Tuning a minibinder against a Stenotrophomonas DUF4952 protein

We start with a 72-residue minibinder that lays its strands against a DUF4952 domain-containing protein from an unclassified Stenotrophomonas. The target sequence may be just one domain of that protein.

Here is the target: MICFPLFHHAPGILLLASLSGGAPAQALAEWEQQGRADGLARPDTPCQDFLQAMGRKPAGLEYVGCSQDDASYIKPMQAHYRVAGARAGQVEAYLHATFGMPVLRYVCCGWSNGAPYYWREGPDTVRYQIGMGVESLPHERSQWWRIEAFNVTVEVLRQSP

And here is the starting binder: MKIIKAIRDGDEYYAIDEDGRKLYIMIEKDYVSAYVMKDGIWHALQSRKLIEELKEQLEEMEKNGEVEEVKR

Every structure and every change in binding you will hear about is computed, not measured.

Let's see how the binder sits. Its Y14, Y24, Y35 and W42 gather around A115 and P116 in a target loop, with W42 hydrogen bonding to the backbone of target G114 and Y35 to target Y118. Binder I41 lies across the target's strands at M132, N151 and T153. Nearby, binder D39 hydrogen bonds to target N151 and the backbone of E135, while binder K22 reaches the backbone of target V107. Elsewhere, the binder's Y31 meets target P161, its Q46 rests against target D69, S72 and P76, and its R48 and I51 lean on target Y73.

Each variant adds one mutation to the best design so far, which I'll call the reference. Mutations are always in the binder.

1. Looking at I41L, the predicted binding verdict is neutral, so the reference stays. In the binder's fifth strand, isoleucine touches target M132, N151 and T153. Leucine keeps T153 but otherwise meets Q129, I130 and E155, and the binder settles into a different pose. A hydrophobic side chain of the same size seems to trade one patch for another with no net gain.

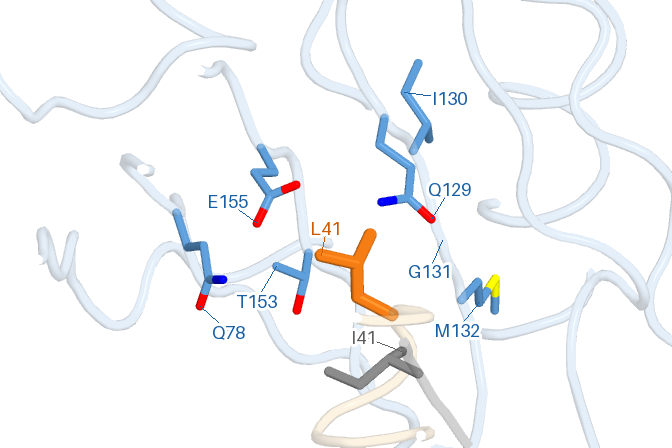
I41L beside target Q129, I130, M132, T153 and E155, with the old side chain in gray, the new one in orange and the target's residues in blue. The close-ups each come from a single predicted structure, whose polar contacts are dashed; the description keeps to bonds found in a majority of the models.

2. Basically, Q46F pushes predicted binding downward, and we keep the glutamine. This binder loop position lies against target D69, S72 and P76. Phenylalanine retains those neighbors and adds I74, but binder D39 loses hydrogen bonds to target N151 and the E135 backbone. A bulky ring may suit this partly polar patch poorly, nudging the rest of the binder as it makes room.

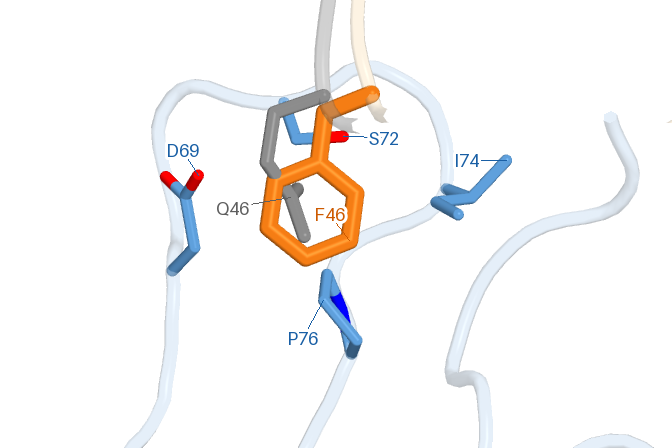
Q46F with target D69, S72, I74 and P76.

3. Next is Y35T, a predicted regression from the reference, so it is set aside. From the binder's fourth strand, tyrosine covers target P116 and hydrogen bonds to target Y118. Threonine only grazes the proline, and the bond is gone. It has a hydroxyl too, but apparently lacks the reach to use it.

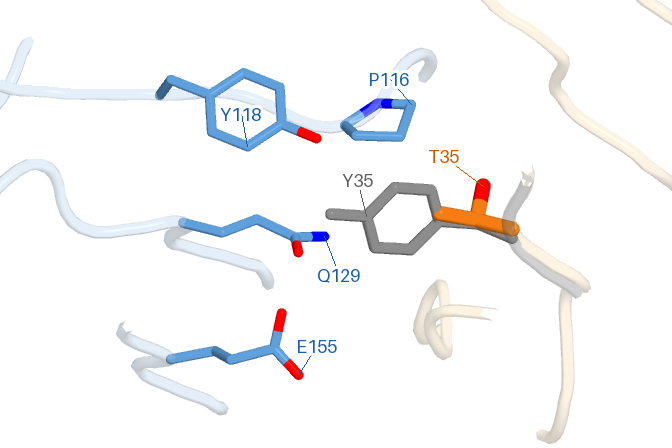
Y35T with target P116, Y118, Q129 and E155.

4. Looking at W42H, the predicted verdict is strongly unfavorable, and tryptophan stays. In the fifth strand, it lies against target A115 and P116 and hydrogen bonds to the backbone of G114. With histidine, the binder can't be placed reliably, so we have no new contacts to read. My inference is that the smaller, more polar ring can't replace tryptophan's broad surface against this loop.

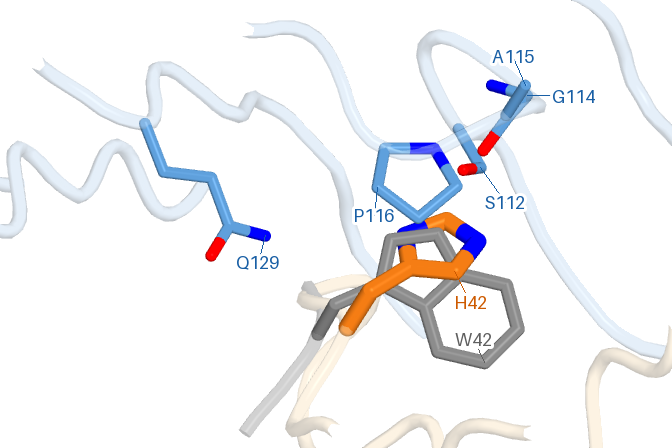
W42H with target S112, G114, A115, P116 and Q129.

5. Basically, R48M moves predicted binding upward, and this variant becomes the reference. The position is in the binder's helix, and both arginine and methionine rest against target Y73. A flexible, uncharged side chain may be easier to tuck beside that ring, since it has no charge to pull out of water. But the partner is unchanged, so the contacts themselves don't explain the gain.

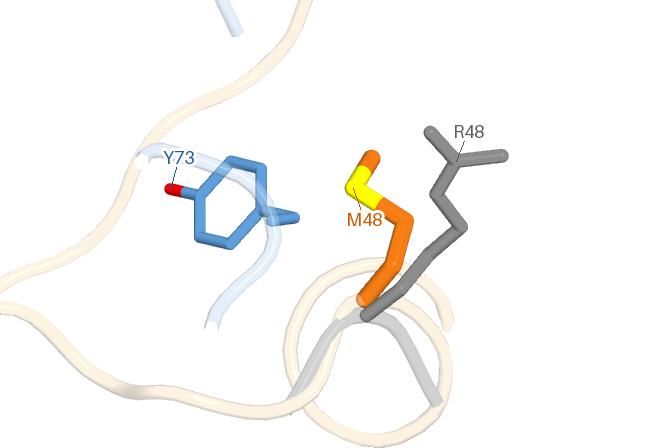
R48M beside target Y73.

6. Now Q46E, which is predicted to fall behind the reference and is dropped. Glutamine sits against target D69 and S72. Glutamate gives up that fit and brings a negative charge close to D69. Binder Y24 picks up a contact with target A115, but repulsion between the acids plausibly outweighs it.

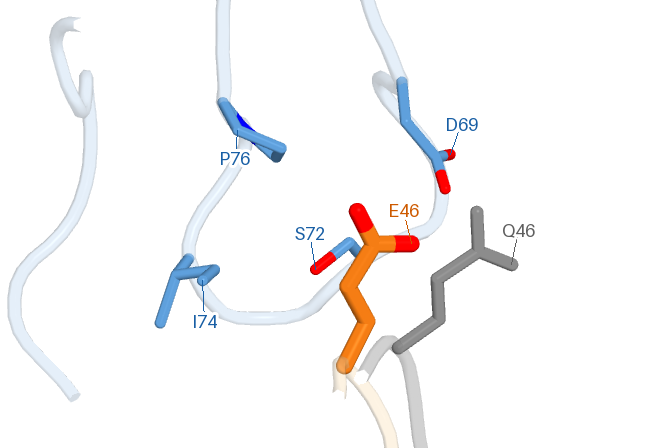
Q46E with target D69, S72, I74 and P76.

7. Looking at A44R, the predicted verdict is favorable, and we carry it forward alongside R48M. Alanine, in the fifth strand, hardly reaches target I74 and E155. Arginine lies along I74 and hydrogen bonds to target Y118, so its length seems to fill unused space. The neighbors adjust too. Binder Y24 gains target A115, and binder W42 gains hydrogen bonds to the target's N113 backbone and, through its own backbone, to Q129. Meanwhile, binder Y14 leaves A115, and D39 loses the same bonds it lost with Q46F. Losing those, then, need not sink a design.

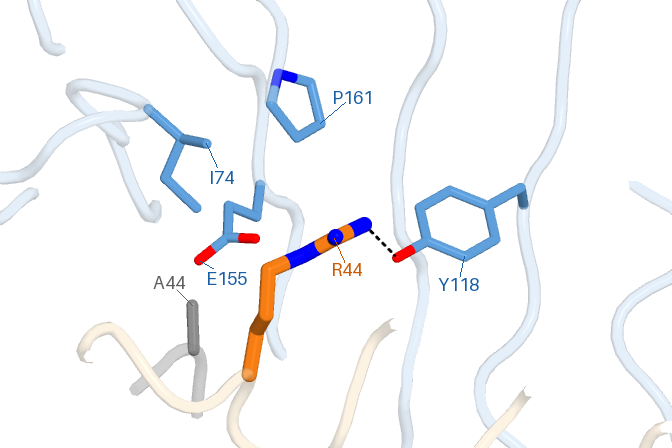
A44R with target I74, Y118, E155 and P161.

8. Basically, Y35E sends predicted binding downward, so the reference holds. Tyrosine here touches both target P116 and Y118 and hydrogen bonds to the latter. Glutamate instead bonds to target Q129 and sits near the like-charged E155. Among other shifts, binder R44 gains a salt bridge to E155, while binder Y24 and I41 lose their contacts with target A115 and G131. Threonine and glutamate both give up the ring and the bond to Y118, which suggests that those are what this position contributes.

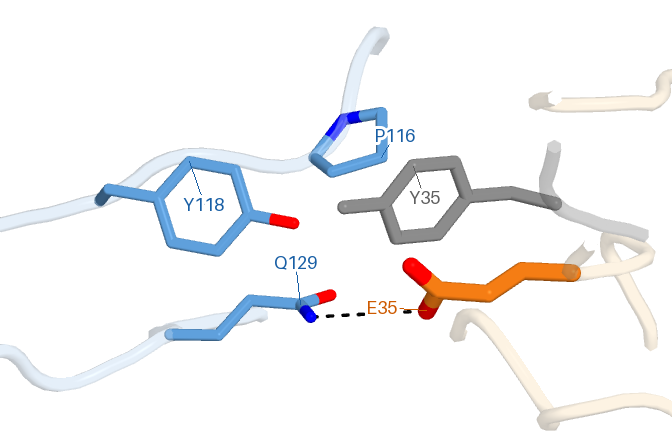
Y35E with target P116, Y118 and Q129.

9. With D39I, the prediction is a regression, and we leave it behind. This loop aspartate sits near the negative charge of target E135, and its backbone hydrogen bonds to target N151. Isoleucine removes the like-charge pairing, keeps the backbone bond and adds side-chain contact with N151. That sounds helpful, so the contacts don't account for the result. Perhaps the binder's loop takes its shape more easily with aspartate, which is common in turns.

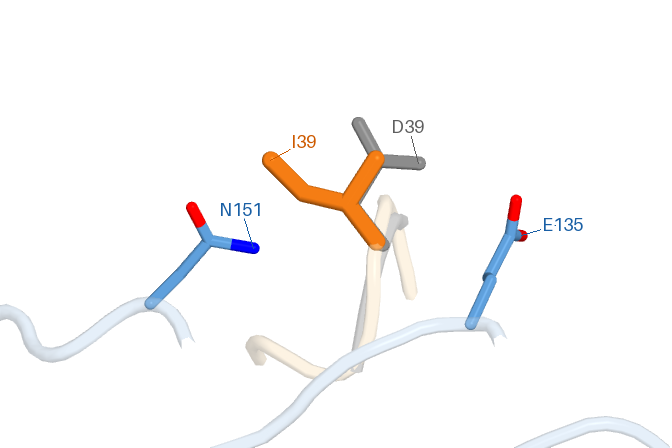
D39I with target E135 and N151.

10. Looking at W42T, the predicted verdict is heavily unfavorable, and the reference is unchanged. Tryptophan covers target A115 and P116 and hydrogen bonds to the N113 backbone and to Q129. Threonine is left with a bond to Q129. The effects spread: binder K22 loses its bonds to the backbone of target V107 and C108, and binder M37 leaves target S112. New contacts, including a salt bridge from binder D9 to target R105, don't make up for it. Taken with histidine, this points to the large tryptophan ring as an anchor.

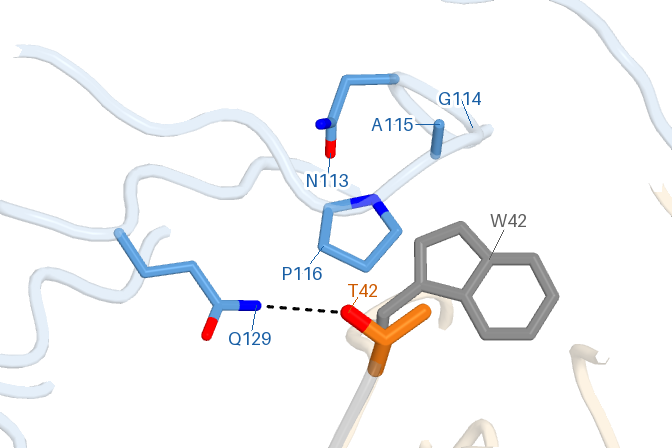
W42T with target N113, G114, A115, P116 and Q129.

11. Basically, D39T takes predicted binding downward, and aspartate stays. Threonine removes the charge near target E135, keeps the backbone bond to N151, and adds bonds from its backbone to target V134 and E135. Binder W42 also switches its hydrogen bond from the backbone of target N113 to that of G114. Again the local contacts look fine and don't explain the loss. Threonine and isoleucine both branch right next to the backbone, which this loop may tolerate badly.

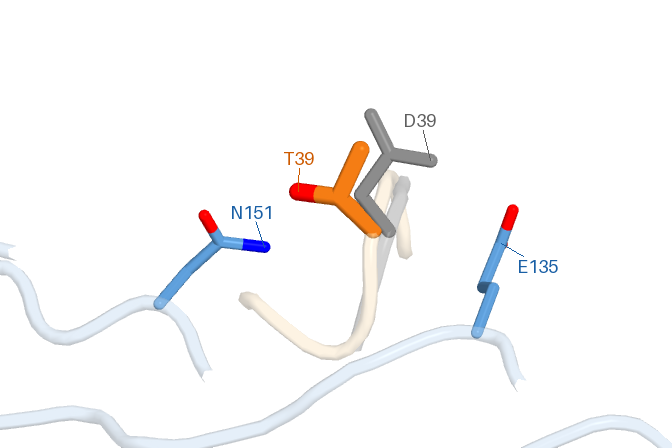
D39T with target E135 and N151.

12. Then comes H43V, a large predicted regression that we don't keep. Histidine, in the fifth strand, only brushes target Q78, and valine makes no lasting contact with the target. Yet binder Y24, M37 and I41 lose their contacts with target A115, S112 and G131, respectively, even as Y14 and D39 recover their starting interactions. So slight a direct contact hardly explains so large a drop. Histidine may instead help seat the strand that carries positions 41, 42 and 44.

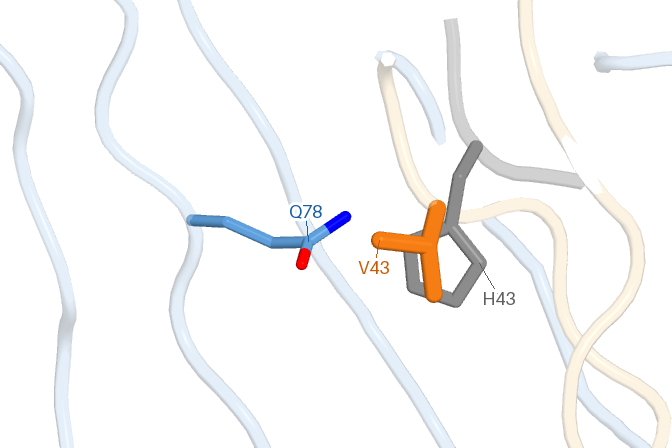
H43V beside target Q78.

13. Looking at I41F, the predicted verdict is favorable, and it joins R48M and A44R in the reference. Isoleucine touches target G131, M132, N151 and T153, whereas phenylalanine spans Q129, G131, T153 and E155. Leucine made a similar shift in the starting design without benefit, so the flat ring may be what matters, lying over the space that glycine leaves open. Further along, binder Q46 gains hydrogen bonds to the backbone of target Y73 and I74, and binder R44 gains target P161. R44 also loses its bond to target Y118, and binder M48 leaves Y73. The improvement may reflect this whole resettling.

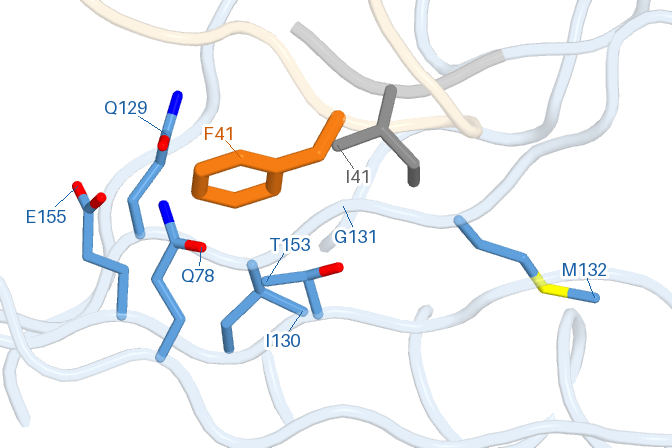
I41F with target Q129, G131, M132, T153 and E155.

14. We meet Q46E again on this newer reference, and basically it moves predicted binding nowhere, so glutamine remains. Glutamine now touches target I74 and hydrogen bonds to S72 and the backbone of Y73 and I74. Glutamate keeps most of that, losing the bond to I74 while resting against S72. This time no close approach to target D69 appears, which probably explains why the earlier penalty is gone.

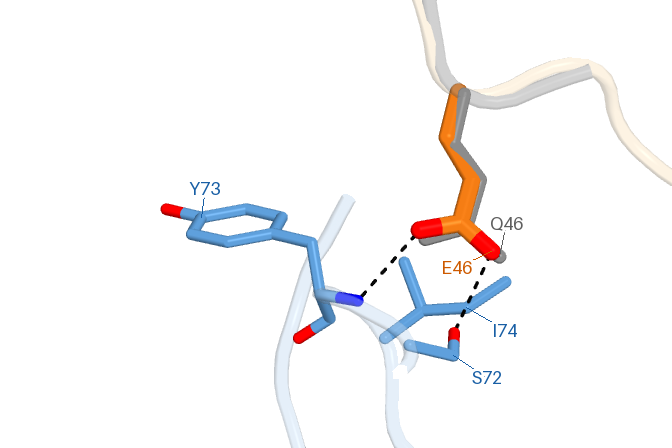
Q46E with target S72, Y73 and I74.

15. For M61K, the prediction is essentially no change, and the mutation isn't adopted. This position is in the binder's helix, and neither methionine nor lysine keeps up any contact with the target. The added charge presumably has nothing across the interface to act on.

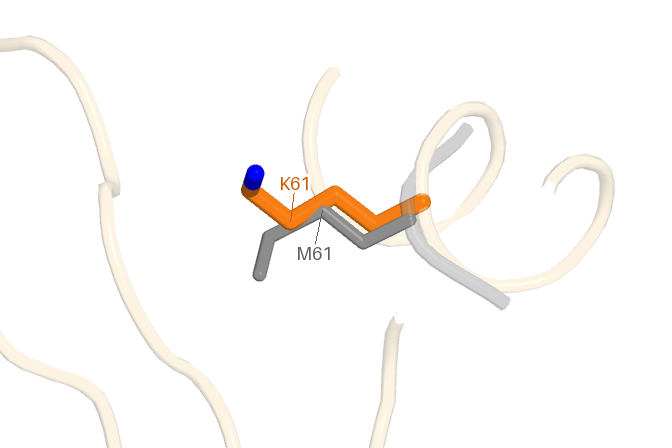
M61K, with no target residue close enough to be drawn.

16. Looking at H43F, the predicted verdict is strongly unfavorable, and histidine stays. Where histidine just skims target Q78, phenylalanine presses against Q78 and H80. But binder M37 loses target S112, and binder W42 loses its bond to the N113 backbone. Valine touches less and phenylalanine more, yet both fare far worse and both cost the S112 contact. Histidine's shape or polarity may keep the binder properly seated, though the contacts don't show how.

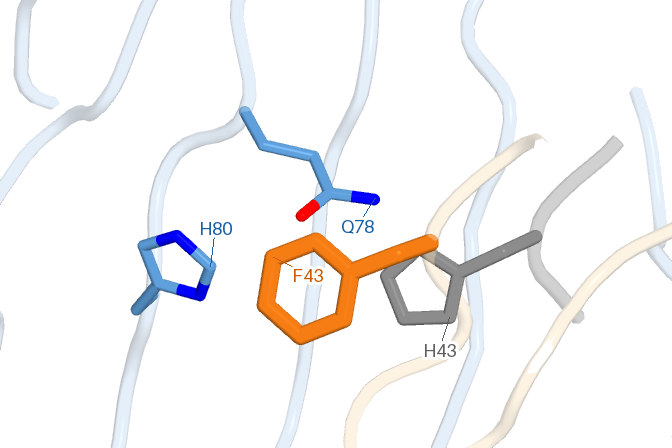
H43F with target Q78 and H80.

So the best design overall carries I41F, A44R and R48M. It is predicted to bind far better than the start, and its interface is modelled with confidence.

Here is its sequence: MKIIKAIRDGDEYYAIDEDGRKLYIMIEKDYVSAYVMKDGFWHRLQSMKLIEELKEQLEEMEKNGEVEEVKR

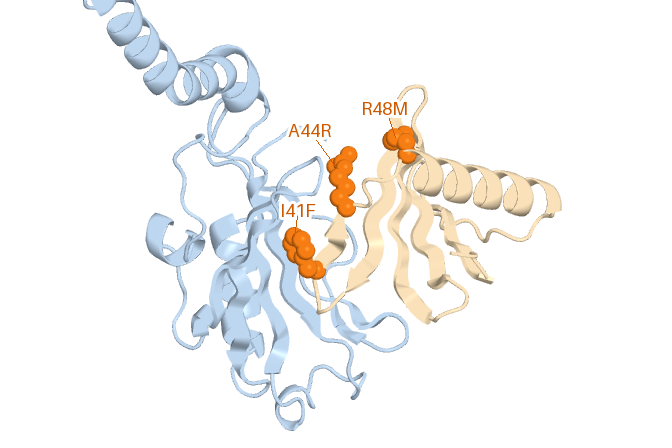
The whole final complex, with the target in pale blue, the binder in pale orange and the side chains that differ from the start as orange spheres.

What does this target want from a binder? The predictions favor large aromatic side chains at the center. That means tryptophan at binder position 42 against the target's N113 to P116 loop, tyrosine at 35 reaching P116 and Y118, and phenylalanine at 41 across Q129, G131, T153 and E155. Around them, binder Y24 covers target A115 and P116, M37 meets S112, and K22 bonds to the V107 backbone, although these positions go untested.

Toward the target's S72 to I74 loop, the predictions favor the long arginine at 44, which reaches I74 and P161, and glutamine at 46 for its hydrogen bonds. They also prefer methionine to arginine at 48, though its contact with Y73 doesn't persist. Histidine at 43 and aspartate at 39 are favored more than their contacts would suggest.

The predictions argue against shrinking the rings at 35 and 42, putting valine or phenylalanine at 43, or putting isoleucine or threonine at 39. At 46, they disfavor phenylalanine, and an acid when it sits near target D69. And an extra contact is only expected to help if the rest of the binder stays well seated.